The starting design is a 65-residue minibinder whose four helices rest against a largely hydrophobic site on its target, a STAS/SEC14 domain-containing protein from Alphaproteobacteria.

Target sequence: MPFHWTIDSQEKLITVVADGDVTRAEVDAFLDVLDGVEGFSYRKLFDGTTGDTKMPPEELLALGVRMRAAHTEDRTFGALAAVVPDDKVELVSRILGMLAAAKRPMRVFSTLSPAQEWIERQPRV

Starting binder sequence: SDDEIVNSPEIRRLAAEVIRQVRREMPPGEVERGLRLLTLVALIAGDARLIIFPAKATQIVKAEQ

Predicted complex (target, then binder):
Amino acid sequence: MPFHWTIDSQEKLITVVADGDVTRAEVDAFLDVLDGVEGFSYRKLFDGTTGDTKMPPEELLALGVRMRAAHTEDRTFGALAAVVPDDKVELVSRILGMLAAAKRPMRVFSTLSPAQEWIERQPRV
Amino acid sequence: SDDEIVNSPEIRRLAAEVIRQVRREMPPGEVERGLRLLTLVALIAGDARLIIFPAKATQIVKAEQ
Repeated sequence: MPFHWTIDSQEKLITVVADGDVTRAEVDAFLDVLDGVEGFSYRKLFDGTTGDTKMPPEELLALGVRMRAAHTEDRTFGALAAVVPDDKVELVSRILGMLAAAKRPMRVFSTLSPAQEWIERQPRV
Repeated sequence: SDDEIVNSPEIRRLAAEVIRQVRREMPPGEVERGLRLLTLVALIAGDARLIIFPAKATQIVKAEQ
């Protein structure tokens, strides 16, 4: 499957890999799992280096609205390490910083090993 | 309403800024790929604001074509 995750409830860590075209059904399942385990506060390691999606923007907007309906000011977001193609690291970092979303550590990497080392140093809660 | 949220002036303004940044950093043929990558990262981040802006930017870019 192009979209895979594992959940380590002991370490409060979610590892996600996107390799190929991520579908709406895969994202819905992921969000259902997050709701079920209250995983928004978990640390997350995402490798999206070879990931893409064919979802039209209308579906992506609907997903954003779904997530907004679940969002509260009290929700805690865990640290995020995102691995992306090397030539996109600065763009992704800038846009994430510009949007100034949740107060949480976020860092973008071009390879998995330093991302894994960094996320392991972040608080579990 | 949901339509009022995604079409608000604030959302449109920030989506336009996302488009400007992506176009500055990417060749013209890679703009939509850059926006899709941002959207995937935002989905995993789990923050609706991170998703809505890149997704709205994608909608705007596609409408211009």

Every structure and effect described here is predicted, and none comes from a measurement.

The binder's helix 3 reaches nonpolar target residues including F30, F46 and L96. Helix 2 follows the target's L91, I95 and L99, helix 4 meets target P57 to R68 and L99, and helix 1 touches target L61, V65 and R68. Each design is compared with the parent, meaning the best design so far, and all changes are to the binder.

Q: In helix 3, I44 nestles among the target's F3, V16, F30, K44 and F46. Does predicted binding survive I44N intact?

A: Yes, intact, and the parent stays. Asparagine retains only target V16 and F46. A polar group in such oily surroundings usually carries a cost, so the contacts do not explain this tolerance.

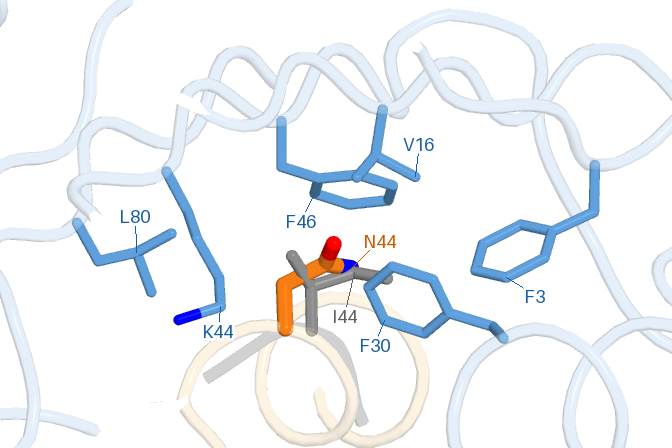
I44N, with the old side chain gray, the new one orange, and target F3, V16, F30, K44 and F46 blue. Dashes in these pictures mark polar contacts in a single prediction; the text counts only contacts that most of the models share.

Q: Q21, in helix 2, leans on target I95. Does Q21F hurt modelled binding?

A: Yes, it hurts, and is dropped. The ring meets target L91, R94 and I95, but binder E17 loses target M98 and binder E25 loses target L91. The rigid ring may disturb its neighbours' fit.

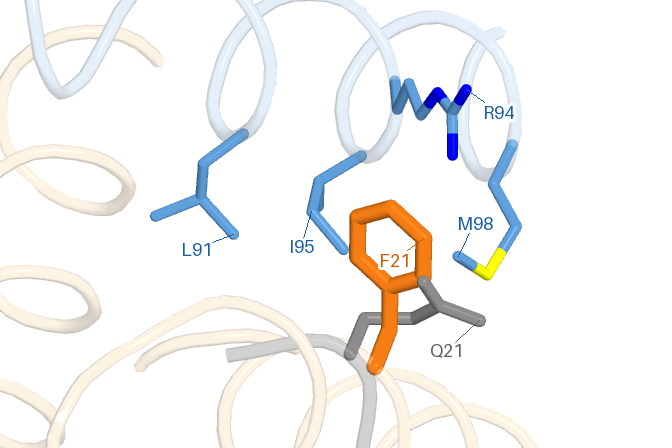
Q21F beside target L91, R94, I95 and M98.

Q: G34, in helix 3, has no steady contact with the target. In brief, what is the expected effect of G34T?

A: It is expected to enhance binding, and this design becomes the parent. Threonine touches target K88, and binder V18 gains target I95, although binder L37 loses target K88 and V92. The added side chain plausibly fills space that glycine leaves empty and restrains the backbone.

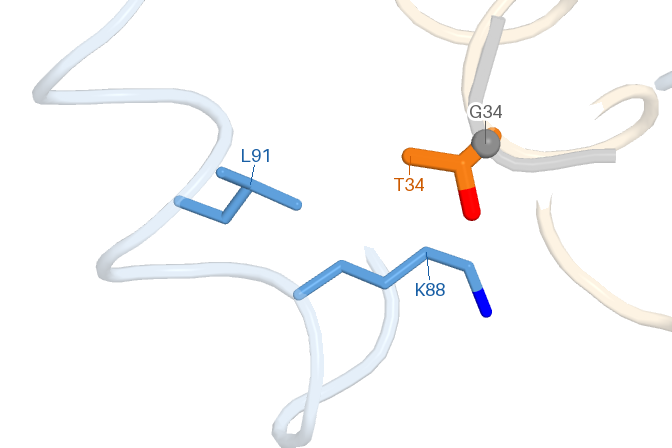
G34T with target K88 and L91.

Q: L50, in helix 4, lies against target L99 and A100. Does computed binding hold up under L50A?

A: Yes, it is about the same, and the parent keeps leucine. Alanine only grazes target L99, suggesting that leucine's contacts bring little net benefit.

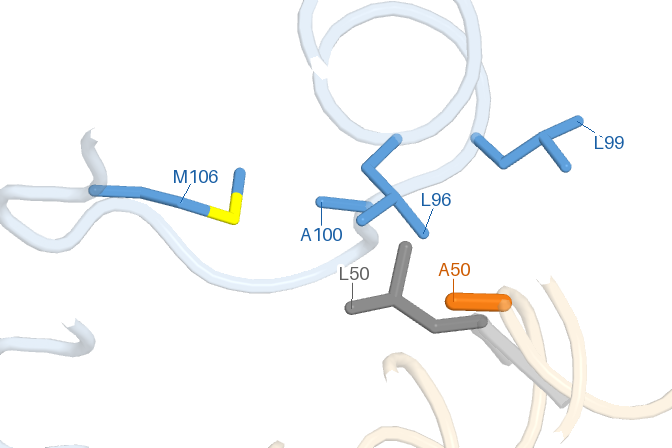
L50A near target L96, L99, A100 and M106.

Q: Back in helix 2, Q21 still touches target I95. Is Q21I predicted to harm binding?

A: No, binding is essentially unchanged, so glutamine stays. Isoleucine contacts target I95 and M98 without costing its neighbours anything. It may fit more easily than the larger phenylalanine.

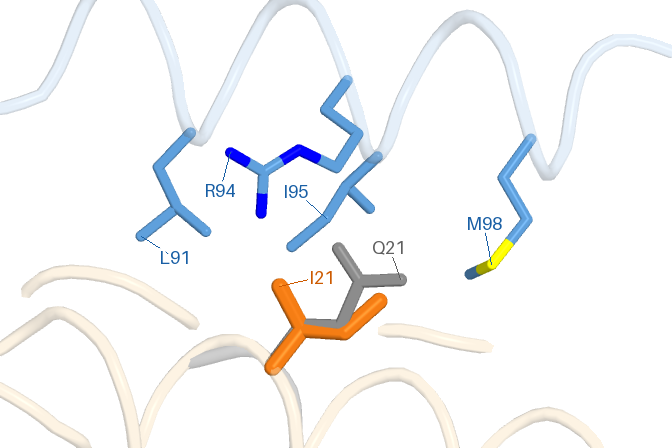
Q21I alongside target L91, R94, I95 and M98.

Q: V41, in helix 3, sits against target F46 and L96. What should we expect V41T to do to binding?

A: No effect is expected, and valine is retained. Threonine keeps target F46 but loses L96, while binder R49 gains a hydrogen bond to the backbone of target L99. Threonine's valine-like shape probably makes its hydroxyl tolerable.

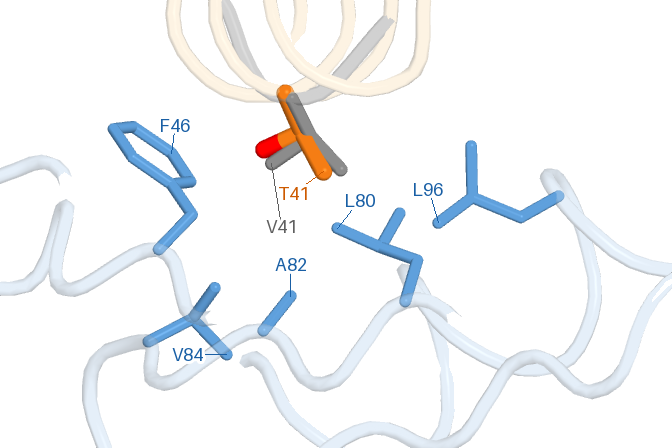
V41T among target F46, L80, A82, V84 and L96.

Q: L43, also in helix 3, contacts target V27 and L63. Does modelled binding come through L43F intact?

A: Yes, though with no gain, so the parent stands. Phenylalanine preserves those contacts and adds target L60. There appears to be room for either hydrophobic side chain.

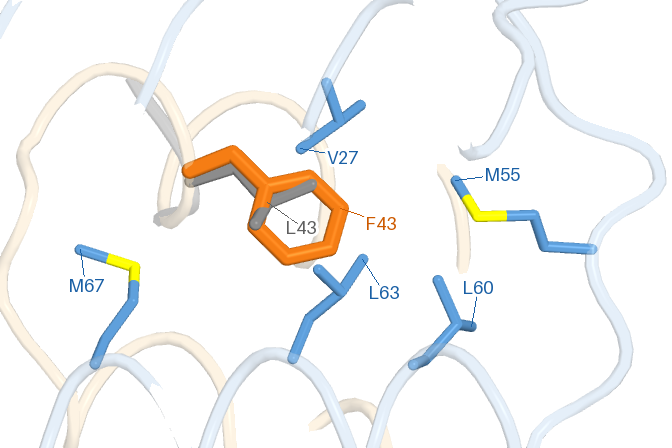
L43F with target V27, L60 and L63.

Q: The binder's F53, in helix 4, rests on target L99. Does F53T hurt predicted binding?

A: No, it helps, and joins G34T in the parent. Threonine still touches target L99, which now also meets binder L14 and accepts a hydrogen bond from binder R49 at its backbone. Removing the ring may let helices 2 and 4 settle around that leucine.

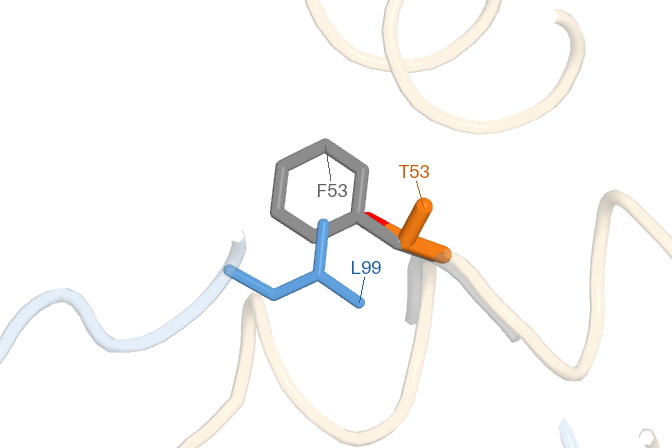
F53T next to target L99.

Q: In this parent, binder L50 touches target L96, L99 and A100. What is the expected effect of L50A here?

A: Stronger binding is expected, and the change is carried forward. Alanine merely brushes target L99, but binder Q21 gains target I95 and binder L38 gains target L96. The same change is neutral with F53 in the binder, so its benefit seems to depend on F53T. Perhaps the surrounding surface seats better once both side chains are small.

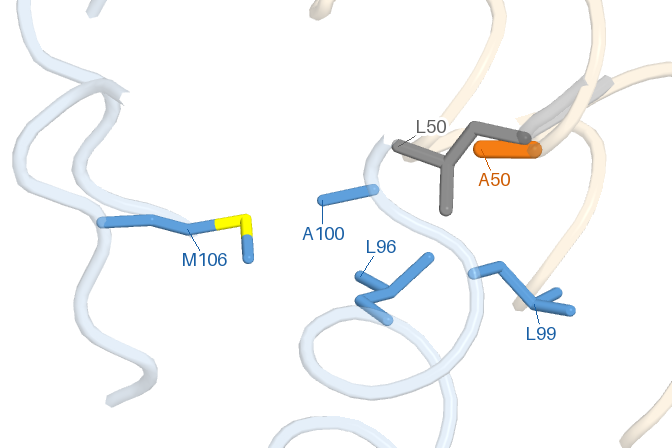
L50A amid target L96, L99, A100 and M106.

Q: A45, at the end of helix 3, hydrogen-bonds through its backbone to target R104. Does computed binding withstand A45Y?

A: Yes, it stays level, and alanine remains. Tyrosine keeps that bond, adds another to the backbone of target R104, and contacts target L80, A100 and M106. The cost of accommodating the ring may offset these additions.

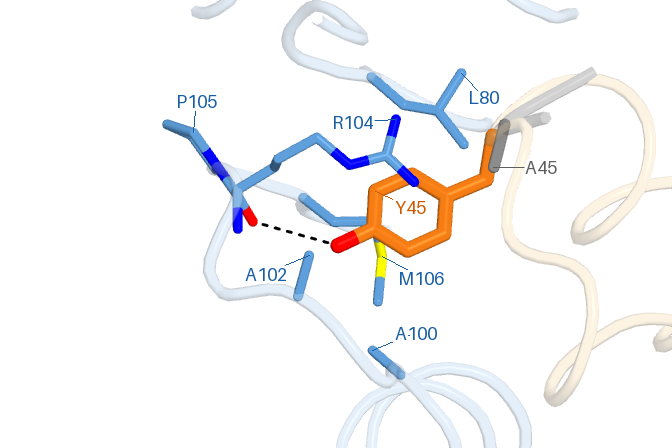
A45Y with target L80, A100, R104 and M106.

Q: G46, in the loop between helices 3 and 4, lightly touches target M67 and F77. Does G46E impair modelled binding?

A: No, it makes little difference and is not adopted. Glutamate reaches target L34, F40 and M67, hydrogen-bonds to the backbone of target F40, and forms a salt bridge with target K44. Stripping water from the charge may cost as much as these interactions return.

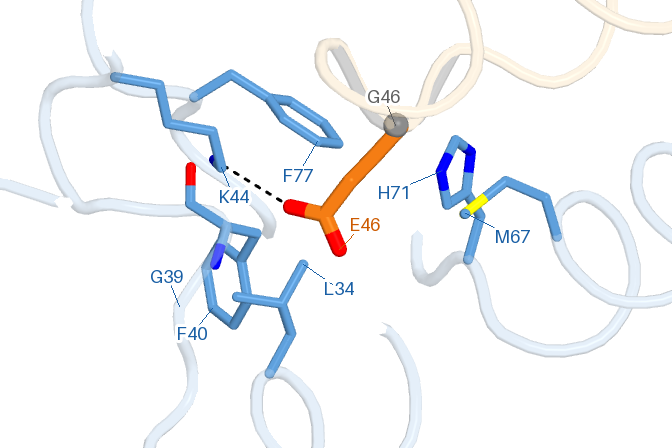
G46E among target L34, F40, K44, M67 and F77.

Q: D2, in helix 1, lies against target V65. Briefly, how is D2E expected to affect binding?

A: It should have no effect, and the parent is kept. Glutamate touches the same valine, as binder I5 now does. With charge and partner preserved, the extra length seems unimportant.

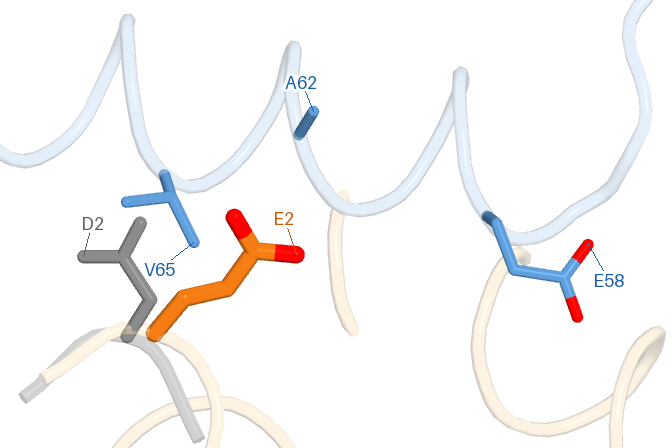
D2E near target E58, A62 and V65.

Q: L37, in helix 3, meets target V84. Is predicted binding preserved with L37I?

A: Yes, at about the same level, so leucine stays. Isoleucine adds target P85 and K88. Binder R33 gains a hydrogen bond to the target backbone while binder R36 loses one, which suggests an even trade.

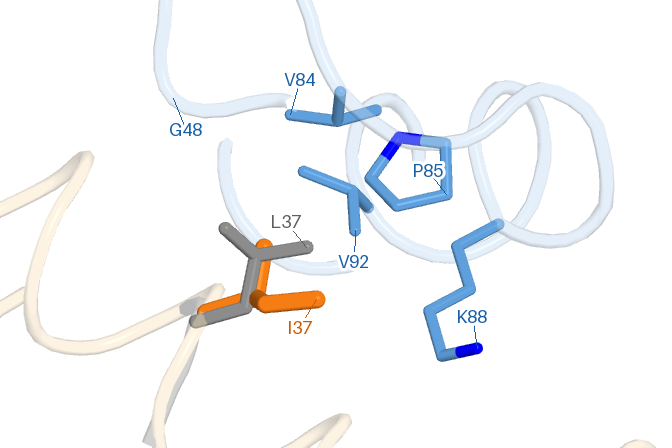
L37I beside target V84, P85 and K88.

Q: E17, in helix 2, rests against target M98. Does E17R hurt computed binding?

A: No, binding is much the same, and glutamate is retained. Arginine also touches target M98, while binder Q21 loses its contacts with target R94 and I95. The sign of the charge probably matters little beside an uncharged methionine.

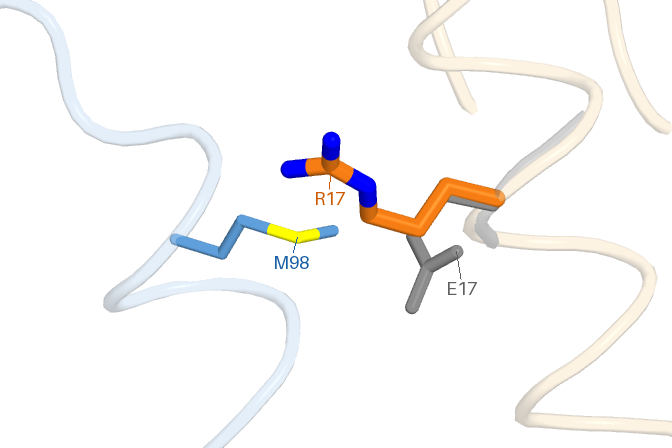
E17R with target M98.

Q: Binder I44 still occupies the pocket formed by target F3, V16, F30, K44 and F46. What effect is expected from I44V?

A: Essentially none, and the parent keeps isoleucine. The shorter valine loses target F30 but holds the rest. As with asparagine, completely filling the pocket appears unnecessary.

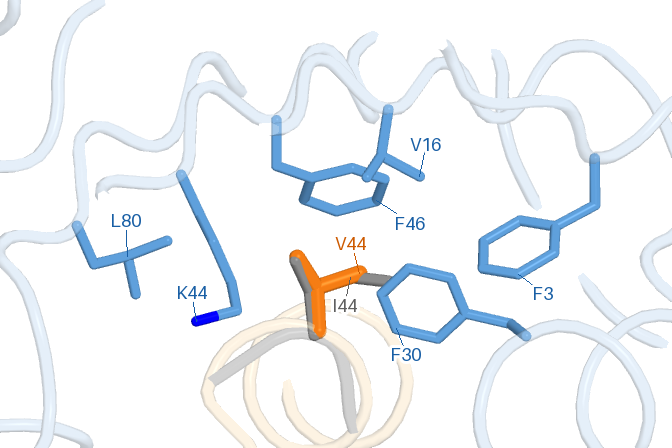
I44V among target F3, V16, F30, K44 and F46.

Q: Starting again from I44 in that pocket, with its reach from target F3 to F46, does modelled binding survive I44W intact?

A: No, it weakens, and the change is set aside. Tryptophan adds target V27 and loses target K44, while binder Q21 slips off target I95. A pocket that tolerates asparagine and valine may be crowded by the large double ring.

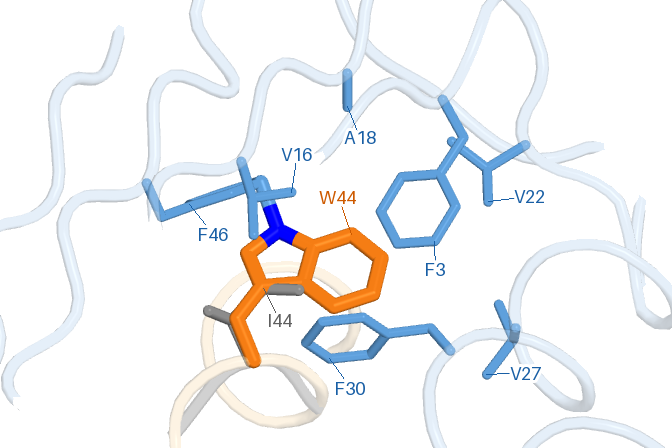
I44W with target F3, V16, V27, F30 and F46.

Q: The binder's V22, in helix 2, touches target L91. Is V22Y predicted to hurt binding?

A: Yes, severely, so valine stays. Tyrosine keeps target L91 and hydrogen-bonds to target E90, but contacts shift along the helix. Binder L14 trades target L99 for M98, binder E17 loses target M98, and even the distant binder V6 loses target L61. The ring seems to push the binder out of its former seat.

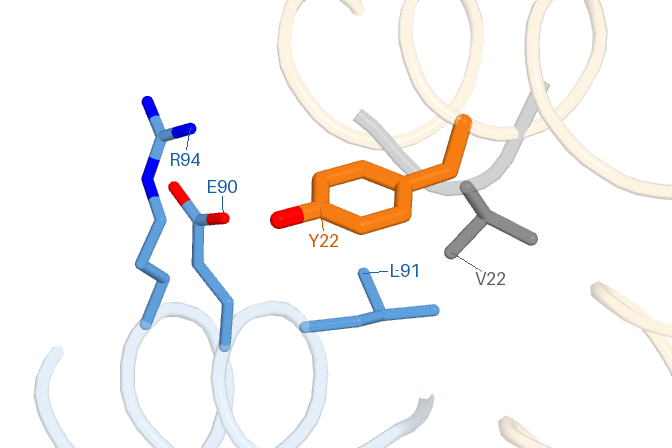
V22Y, with the old binder overlaid on the new pose, beside target E90, L91 and R94.

Q: A50, in helix 4, makes only glancing contact with target L99. In short, what is the expected effect of A50W?

A: It is expected to diminish binding, and alanine is kept. Tryptophan contacts target L96, L99, A100 and M106 and hydrogen-bonds to the backbone of L99, but binder R49 loses its bond to the backbone of target A100. Since alanine also outperforms leucine once F53T is present, bulk here probably obstructs the surrounding fit.

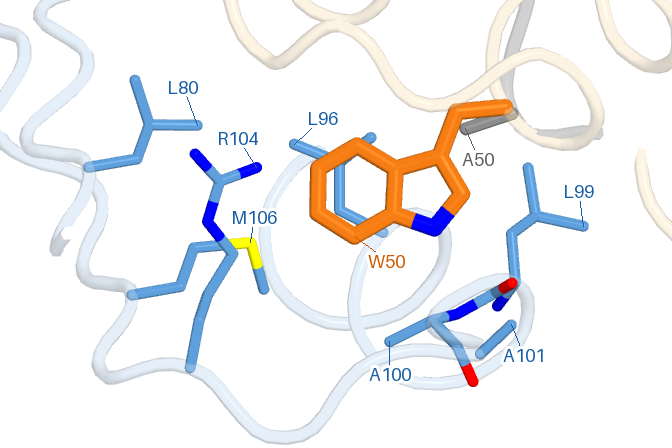
A50W near target L96, L99, A100 and M106.

The best design overall carries G34T, F53T and L50A. It is predicted to bind far better than the start, and its interface is modelled with confidence.

Its sequence is: SDDEIVNSPEIRRLAAEVIRQVRREMPPGEVERTLRLLTLVALIAGDARAIITPAKATQIVKAEQ

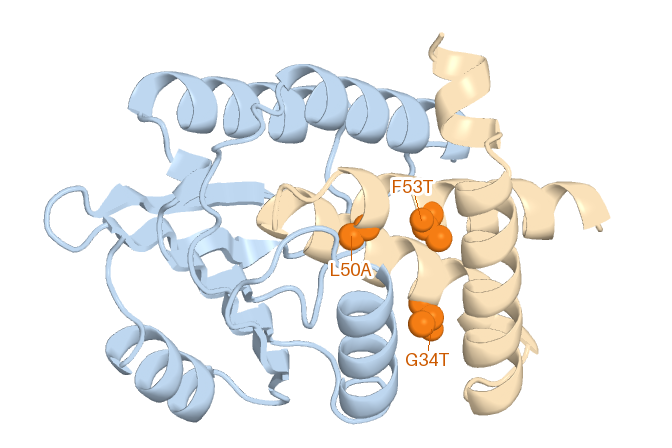
The whole final complex, with the target pale blue, the binder pale orange, and the side chains changed by G34T, L50A and F53T as orange spheres.

For this target, the predictions favor a binder built around moderately sized hydrophobic side chains. In helix 3, L37, L38, L40, V41, L43 and I44 form the central nonpolar face. Binder L14, V18 and V22 cover target L91, I95 and L99, while binder A48, I51, I52 and A55 cover the target's L60 to R68. Complementary charges border these surfaces, with binder E25 and E30 pairing with target R94 and K88, and binder R33 and R36 with target D52. Many of these positions are never varied, so their roles are inferred from contacts alone.

Within that frame, the predictions favor threonine over glycine at binder position 34, and small residues facing target L99: threonine at binder position 53 and, alongside it, alanine at 50. They disfavor phenylalanine at binder position 21, tryptophan at 44 or 50, and especially tyrosine at 22. Rings are tolerated at 43 and 45 but bring no advantage. A side chain's extra contacts are a poor guide here, and what seems to matter more is whether it lets the neighbouring residues sit well against the target.